# Interface requirements of a minibinder against a bacterial ASCH domain-containing protein

## The starting design and its binding site

The starting design was a three-helix minibinder of 65 residues, modelled against a patch of strands and loops on a bacterial ASCH domain-containing protein. All structures and binding outcomes described here were computed, and none was measured.

Target sequence: MPVFNFLKQFADKVERGEKRQTIRAKRRDGRNSRVGDKLYLYTGMRTKSCRKLGAVICTSVQQITIDRHGINIDGVWLLRQEEVQLAIADGFEGIYEMKCFFNKEHGLPFEGLLYKW

Starting binder sequence: SEAEKLEAEYAEMRKMPGGKDYVALYKRIIAEEELSEEEMVRFDEGLEVSQVWQAEQKAKKAANQ

The predicted pose of the binder on its target:
């Protein structure tokens, strides 16, 4: 069963149902979560403050590339306003914060999967 | 180190009721192993026990100061 850990800055939004998506790197073994999978959501994994945020059903899995020049979802480049909407839905205040976060955590261009529930 | 801190926390957590099973499941989750639904239920139960147990240990520590 898939387990997703969320940073403190996103945890409350996930628990309240305000953030209903996450963007993750693909697994090296290719066993990525799929539509219909039950997703177990936590914060503080590897710490004493580990807390369950919820359990949800995955409704969407899309391929995503995040790059300095744009964001591609399932082969389609997003419009500027769609990039803003994606960033807000993912728990950021805007596109700049989102791209800085992914650049710092993974480097750009980042290729991964966009999960929704 | 962070690894040494985590192992020390696991050693402490093993002391709680059901702690050995909880730590074993926790380590598998961190290693990105796939758990069954039954195992996830057991992990969630252990997490609740751990929160109570940690609060009790914190209270004992505060009372000894």
């Amino acid at each position: 069963m898939p387990v997703f850990n969320f940073l403190k800055q996103f945890a409350d939004k996930v628990e309240r149902g305000e953030k209903r998506q996450t963007i993750r790197a693909k697994r090296r073994d290719g066993r990525n979560s799929r539509v219909g999978d039950k997703l177990y959501l936590y914060t503080g994994m590897r710490t004493k403050s580990c807390r369950k945020l919820g359990a949800v059903i995955c409704t969407s899995v899309q391929q995503i590339t995040i790059d300095r020049h744009g964001i591609n979802i399932d082969g389609v480049w997003l419009l500027r306003q769609e990039e803003v909407q994606l960033a807000i839905a993912d728990g950021f205040e805007g596109i700049y914060e989102m791209k800085c976060f992914f650049n710092k955590e993974h480097g750009l261009p980042f290729e991964g999967l966009l999960y929704k529930w | 180190s962070e690894a040494e801190k985590l192992e020390a926390e696991y050693a402490e957590m093993r002391k709680m009721p059901g702690g050995k099973d909880y730590v074993a499941l926790y380590k598998r989750i961190i290693a990105e192993e796939e758990l069954s639904e039954e195992e996830m239920v057991r992990f969630d139960e252990g997490l609740e026990v751990s929160q109570v147990w940690q609060a009790e240990q914190k209270a004992k520590k505060a009372a000894n100061q």

The binder's third helix laid Met40, Phe43 and Leu47 around target Tyr42, while its Asp44 hydrogen-bonded to that tyrosine and formed a salt bridge with target Lys52. From the second helix, Tyr26 and Ile29 rested on target Met45. The loop between these helices made backbone hydrogen bonds to target Met1 and Arg27, and the first helix reached target Arg46 and Lys48. The site thus offered a largely hydrophobic centre with a basic rim. Each candidate was built from the running best, initially this design, and compared with it.

## The connecting loop and the helices beside it

The first candidate changed binder Glu34 to Asp and Glu37 to Trp, and its predicted affinity was lower. Asp34 gained a hydrogen bond to the backbone of target Met1 and a salt bridge with target Arg31, residues the glutamate had only grazed. Trp37 lay against target Lys38 and Tyr40, but gave up the salt bridge to Lys38 and the packing on Met1. The losses at position 37 may have outweighed the gains at 34, although the changes were not separated.

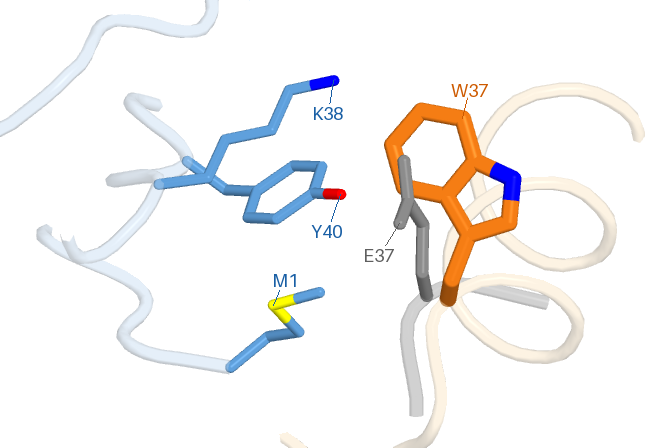
Binder Glu37 to Trp, with the old side chain in gray, the new one in orange, and target Met1, Lys38 and Tyr40 in blue. Dashes in these pictures mark polar contacts in a single prediction; a bond that most other predictions lack is treated as absent in the text.

Changing binder Glu34 to Gln alone gave a better predicted binder, which became the running best. The neutral amide brushed target Pro2 and Arg27 as well as Met1 and Arg31, without engaging any firmly. Elsewhere, binder Glu32 lost its salt bridge with target Arg27, and binder Gln51 its hydrogen bond to the backbone of target Cys50. These contacts did not explain the improvement.

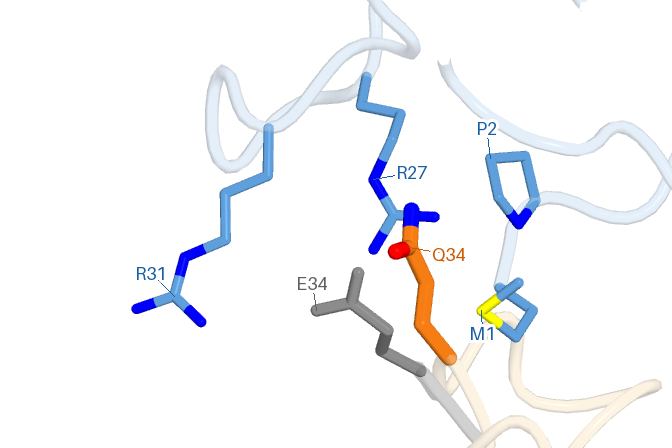
Binder Glu34 to Gln beside target Met1, Pro2, Arg27 and Arg31.

With binder Glu37 to Asp and Phe43 to Leu, computed binding went down sharply. The binder could no longer be placed reliably on the target. Glu37 had touched target Met1 and paired with Lys38, while Phe43 had covered target Tyr42 and Met45. Both replacements kept the general chemistry but shortened the side chain, so either may have fallen short of its partners.

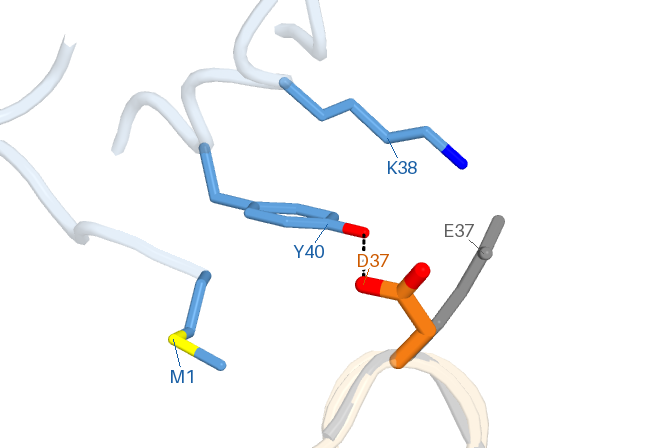
Binder Glu37 to Asp with target Met1, Lys38 and Tyr40.

In the second helix, changing Tyr26 to Leu and Ile29 to Leu left predicted affinity about the same, and the pair was not kept. Leu26 still met target Met45 but lost the tyrosine's contact with target Cys50 and its hydrogen bonds to the backbone of Arg46 and Thr47. Leu29 covered target Val3 and Met45 as isoleucine had. Nonpolar contact with Met45 therefore seemed to matter more than those hydrogen bonds.

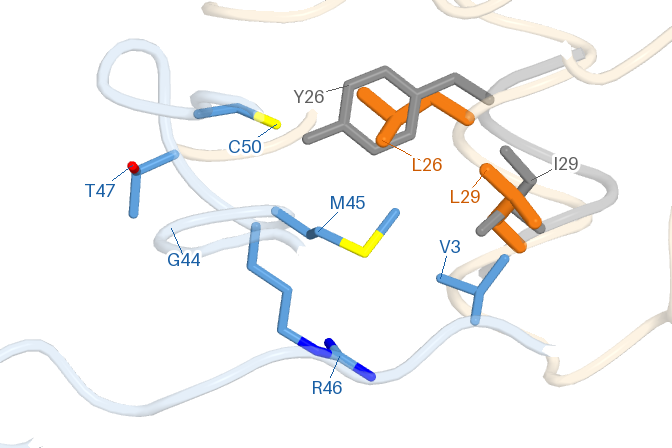
Binder Tyr26 to Leu and Ile29 to Leu near target Val3, Met45, Arg46, Thr47 and Cys50.

A candidate combining binder Met13 to Asp, Ile30 to Asp, Met40 to Phe and Phe43 to Leu underperformed severely in silico, yielding no dependable binding geometry. Met13 had lacked a steady partner, but Ile30 had leaned on target Arg46, and Met40 had nestled among target Met1, Val3, Tyr40 and Tyr42. A rigid ring may have fitted there less well than flexible methionine. Phe43 to Leu had now appeared in two large losses, though never alone.

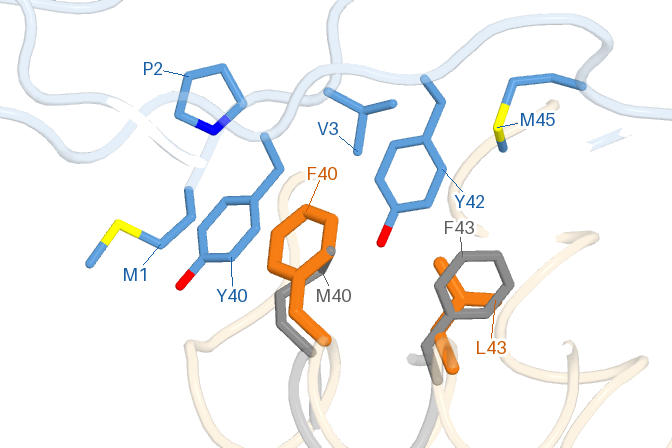
Binder Met40 to Phe and Phe43 to Leu against target Met1, Val3, Tyr40, Tyr42 and Met45.

When binder Tyr26 to Leu was paired with Glu32 to Gly, computed binding went up, and both changes entered the running best. Leu26 again retained only the contact with target Met45. Gly32 preserved the hydrogen bond to target Arg27, which came from the binder's backbone and needed no side chain. Because Leu26 had earlier been part of a neutral pair, glycine may have helped by letting the loop relax, but it was not tested alone.

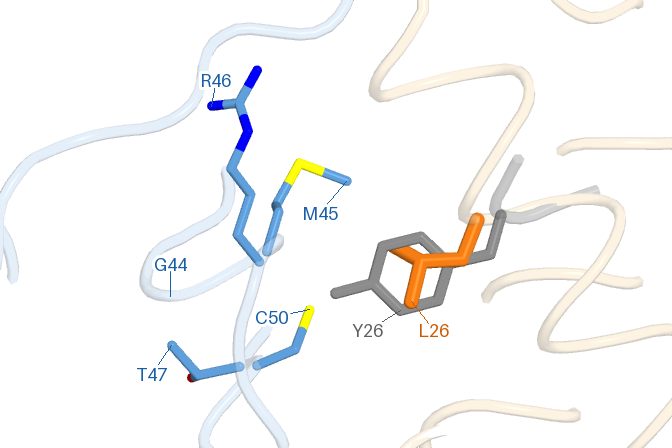
Binder Tyr26 to Leu alongside target Met45, Arg46, Thr47 and Cys50.

## The basic rim and the patch around target Val3 and Met45

Binder Glu9 to Lys, Leu26 to Lys, Gln34 to Glu and Gln54 to Arg together made a far poorer predicted binder, for which no trustworthy placement emerged. In the running best, Glu9 and Gln54 had both touched target Lys48, with Gln54 also hydrogen-bonding to its backbone. Leu26 and Gln34 had rested on target Met45 and Met1, respectively. Added positive charge was plausibly repelled by the basic rim, although the candidate also undid the favorable change at position 34.

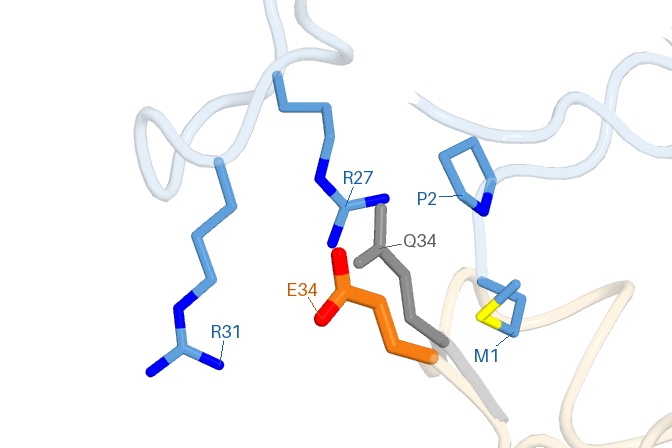
Binder Gln34 to Glu, with the variant laid onto the earlier design's pose, near target Met1, Pro2, Arg27 and Arg31.

The combination of binder Ile30 to Gln, Leu35 to Ile, Glu37 to Tyr and Leu47 to Tyr was predicted to be very harmful and left the binding mode unresolved. Ile30 had contacted target Arg46, while Glu37 and the backbone of Leu35 had held target Met1. Leu47 had sat among target Tyr42, Cys50, Arg51 and Lys52, where tyrosine may have been too bulky, but no single change could be blamed.

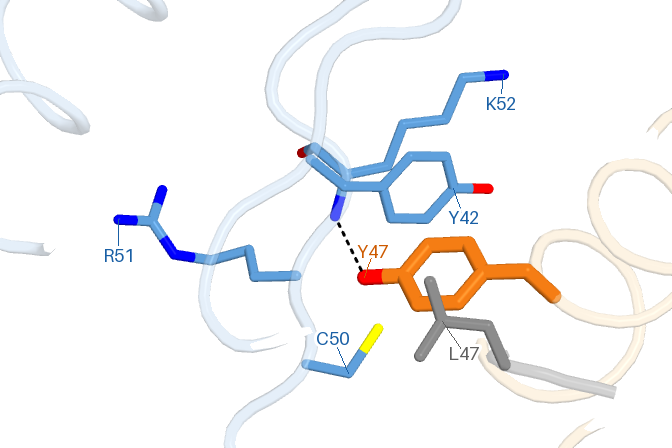
Binder Leu47 to Tyr among target Tyr42, Cys50, Arg51 and Lys52.

Another candidate carried binder Glu9 to Asp, Ala24 to Ser, Ile29 to Leu and Gln54 to Glu; computed binding held roughly level, and the running best stood. Asp9 and Leu29 kept their predecessors' partners, and position 24 still had no steady one. Glu54 stayed against target Lys48 but lost the hydrogen bond to its backbone. Binder Met13 gained contact with that lysine as binder Phe43 lost target Met45, so small gains and losses may have cancelled.

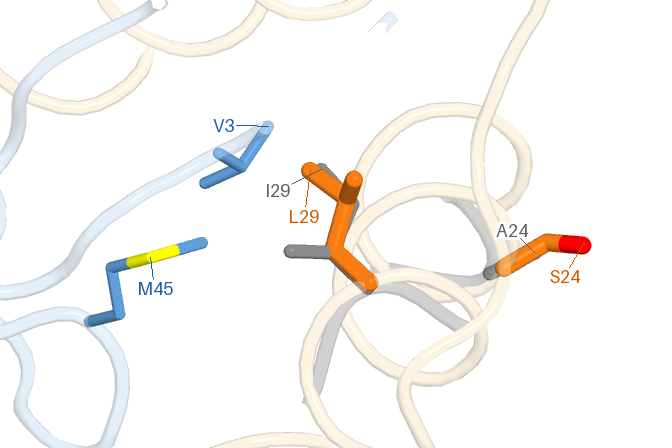
Binder Ile29 to Leu and Ala24 to Ser, shown with target Val3 and Met45.

After binder Leu6 was changed to Val and Ile29 to Thr, predicted affinity was lower. Position 6 only skimmed target Arg46 before and after, and Thr29 still touched target Val3 and Met45. The partners alone thus offered no explanation, although a smaller side chain bearing a hydroxyl would be expected to suit this nonpolar patch less well than isoleucine or leucine.

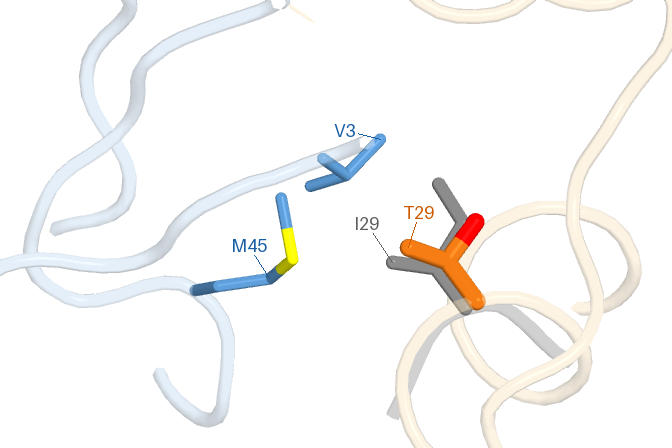
Binder Ile29 to Thr facing target Val3 and Met45.

Changing binder Ile29 to Gln and Leu35 to Ile sent computed binding far down, and no reliable complex was obtained. A polar amide in place of the isoleucine on target Val3 and Met45 was a plausible cause, in keeping with the threonine result. However, branching close to the main chain at position 35 might also have disturbed its backbone hydrogen bond to target Met1.

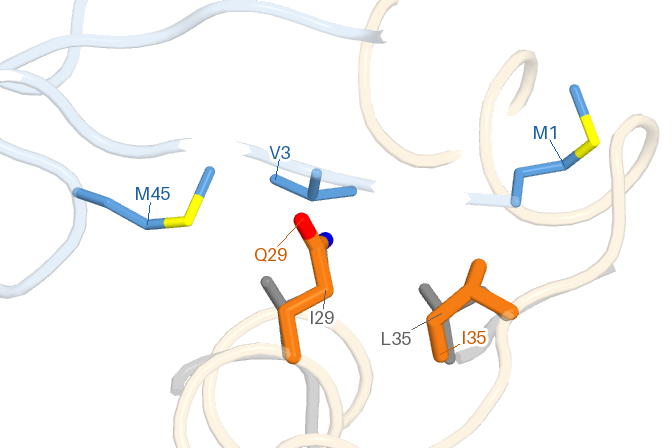
Binder Ile29 to Gln and Leu35 to Ile with target Met1, Val3 and Met45.

## The third helix around target Tyr42

With binder Ile29 to Leu, Ile30 to Val, Leu47 to Pro and Gln54 to Ile, the design underperformed greatly in silico. It also moved to a different target surface. Leu29 now met target Tyr96, Lys99 and Cys100, Val30 met target Arg68, and both made backbone hydrogen bonds to target Asn103. Pro47 and Ile54 scarcely reached target Arg80 and Trp77, respectively. Proline lacks the amide hydrogen that a helix relies on, and may have distorted the face that had covered target Tyr42.

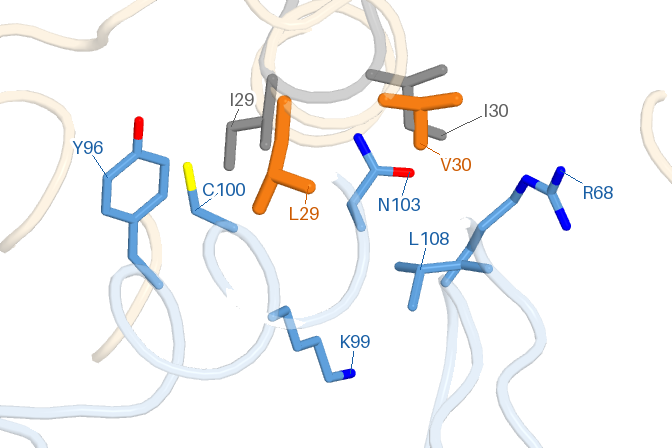
Binder Ile29 to Leu and Ile30 to Val, with the old binder laid onto the new pose, near target Arg68, Tyr96, Lys99, Cys100 and Asn103.

Binder Met40 to Val with Phe43 to Trp gave a much lower predicted affinity. Val40 reached only target Tyr40, abandoning Met1, Val3 and Tyr42, whereas Trp43 stayed on target Tyr42 and Met45. Binder Leu26 also lost target Met45, and binder Ile29 lost target Val3, while Met13 gained target Thr47. Valine probably underfilled the centre, and the larger indole may have pushed the second helix away.

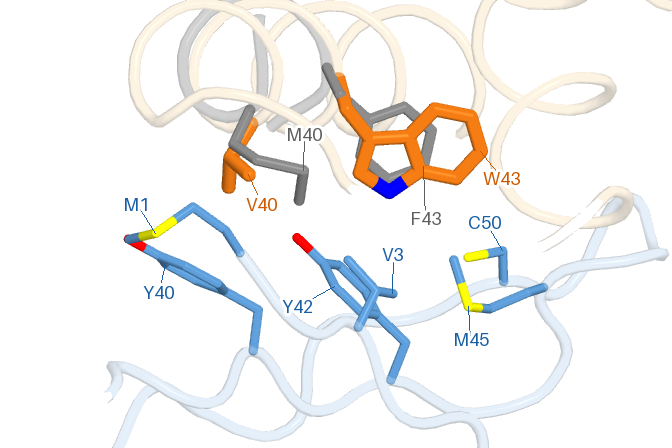
Binder Met40 to Val and Phe43 to Trp against target Met1, Val3, Tyr40, Tyr42 and Met45.

The single change of binder Leu47 to Gln produced a far poorer predicted binder, with no credible docked arrangement. Here the loss could be assigned to one position. Leucine had fitted against target Tyr42, Cys50, Arg51 and Lys52, presumably using the aliphatic parts of the basic residues. Glutamine is similar in size, so the likely cost was burying a polar amide.

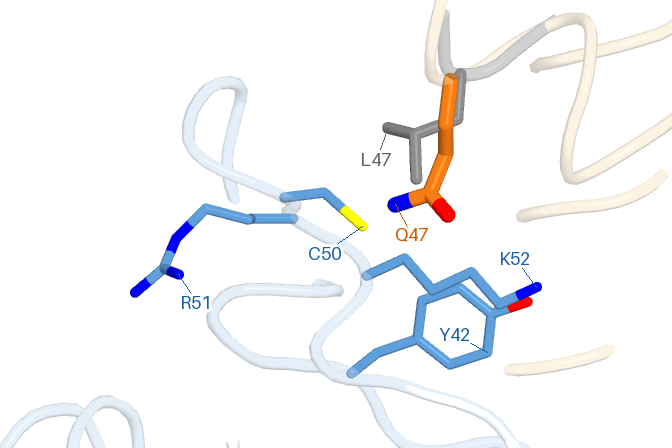
Binder Leu47 to Gln, with the variant laid onto the earlier design's pose, among target Tyr42, Cys50, Arg51 and Lys52.

## The first helix and the binder's amino terminus

Changing binder Lys5 to Leu was predicted to be harmless, but brought no clear gain and was not carried forward. Neither side chain made lasting contact with the target, consistent with a position outside the interface.

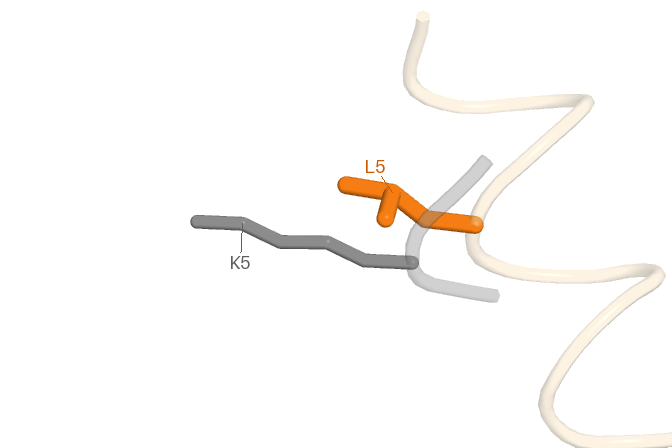
Binder Lys5 to Leu, with no target residue near enough to be drawn.

A candidate with binder Glu2 to Asp, Ala3 to Pro, Glu9 to Asp and Asp21 to Glu outperformed the running best in silico and replaced it. Of these positions, only 9 steadily touched the target, where aspartate added a salt bridge to the existing contact with Lys48. Binder Leu6 also settled onto target Arg46, and binder Met13 onto target Lys48. Asp9 had formed no such bridge in the earlier, neutral candidate, so the accompanying changes may have helped to position the first helix, perhaps through proline at its start.

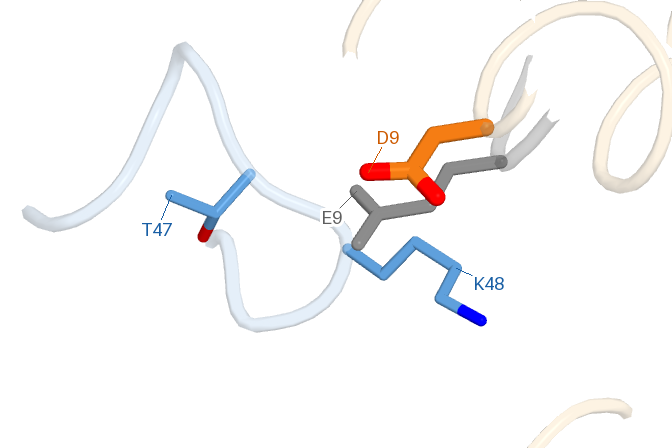
Binder Glu9 to Asp beside target Thr47 and Lys48.

## The interface as a whole

That candidate was the best overall, with a confidently modelled interface and a predicted affinity far higher than at the start. It carried Glu2 to Asp, Ala3 to Pro, Glu9 to Asp, Asp21 to Glu, Tyr26 to Leu, Glu32 to Gly and Glu34 to Gln.

Final binder sequence: SDPEKLEADYAEMRKMPGGKEYVALLKRIIAGEQLSEEEMVRFDEGLEVSQVWQAEQKAKKAANQ

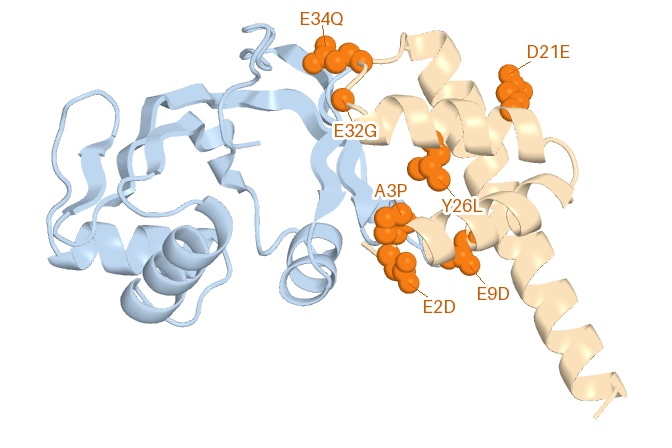
The whole final complex, with the target in pale blue, the binder in pale orange, and side chains that differ from the start as orange spheres.

The predictions favored a hydrophobic binder face around target Tyr42, with flexible Met40, aromatic Phe43 and aliphatic Leu47, of which only Leu47 was probed alone. Beside it, they favored isoleucine or leucine at binder position 29 over target Val3 and Met45, with leucine sufficient at 26 and Ile30 retained against target Arg46. The preferred loop carried Gly32 and neutral Gln34 and kept its backbone hydrogen bonds to target Arg27 and Met1. At the rim, binder Asp9 and Glu12 paired with target Lys48, and binder Asp44 with target Lys52, although Glu12 and Asp44 were never varied.

The clearest thing to avoid was a polar side chain at binder position 47. Less certainly, since the changes came in groups, the predictions disfavored polar residues at 29 and 30, resized side chains at 40 and 43, replacement of Leu35 or Glu37, proline within the third helix, and added positive charge facing the target's basic rim.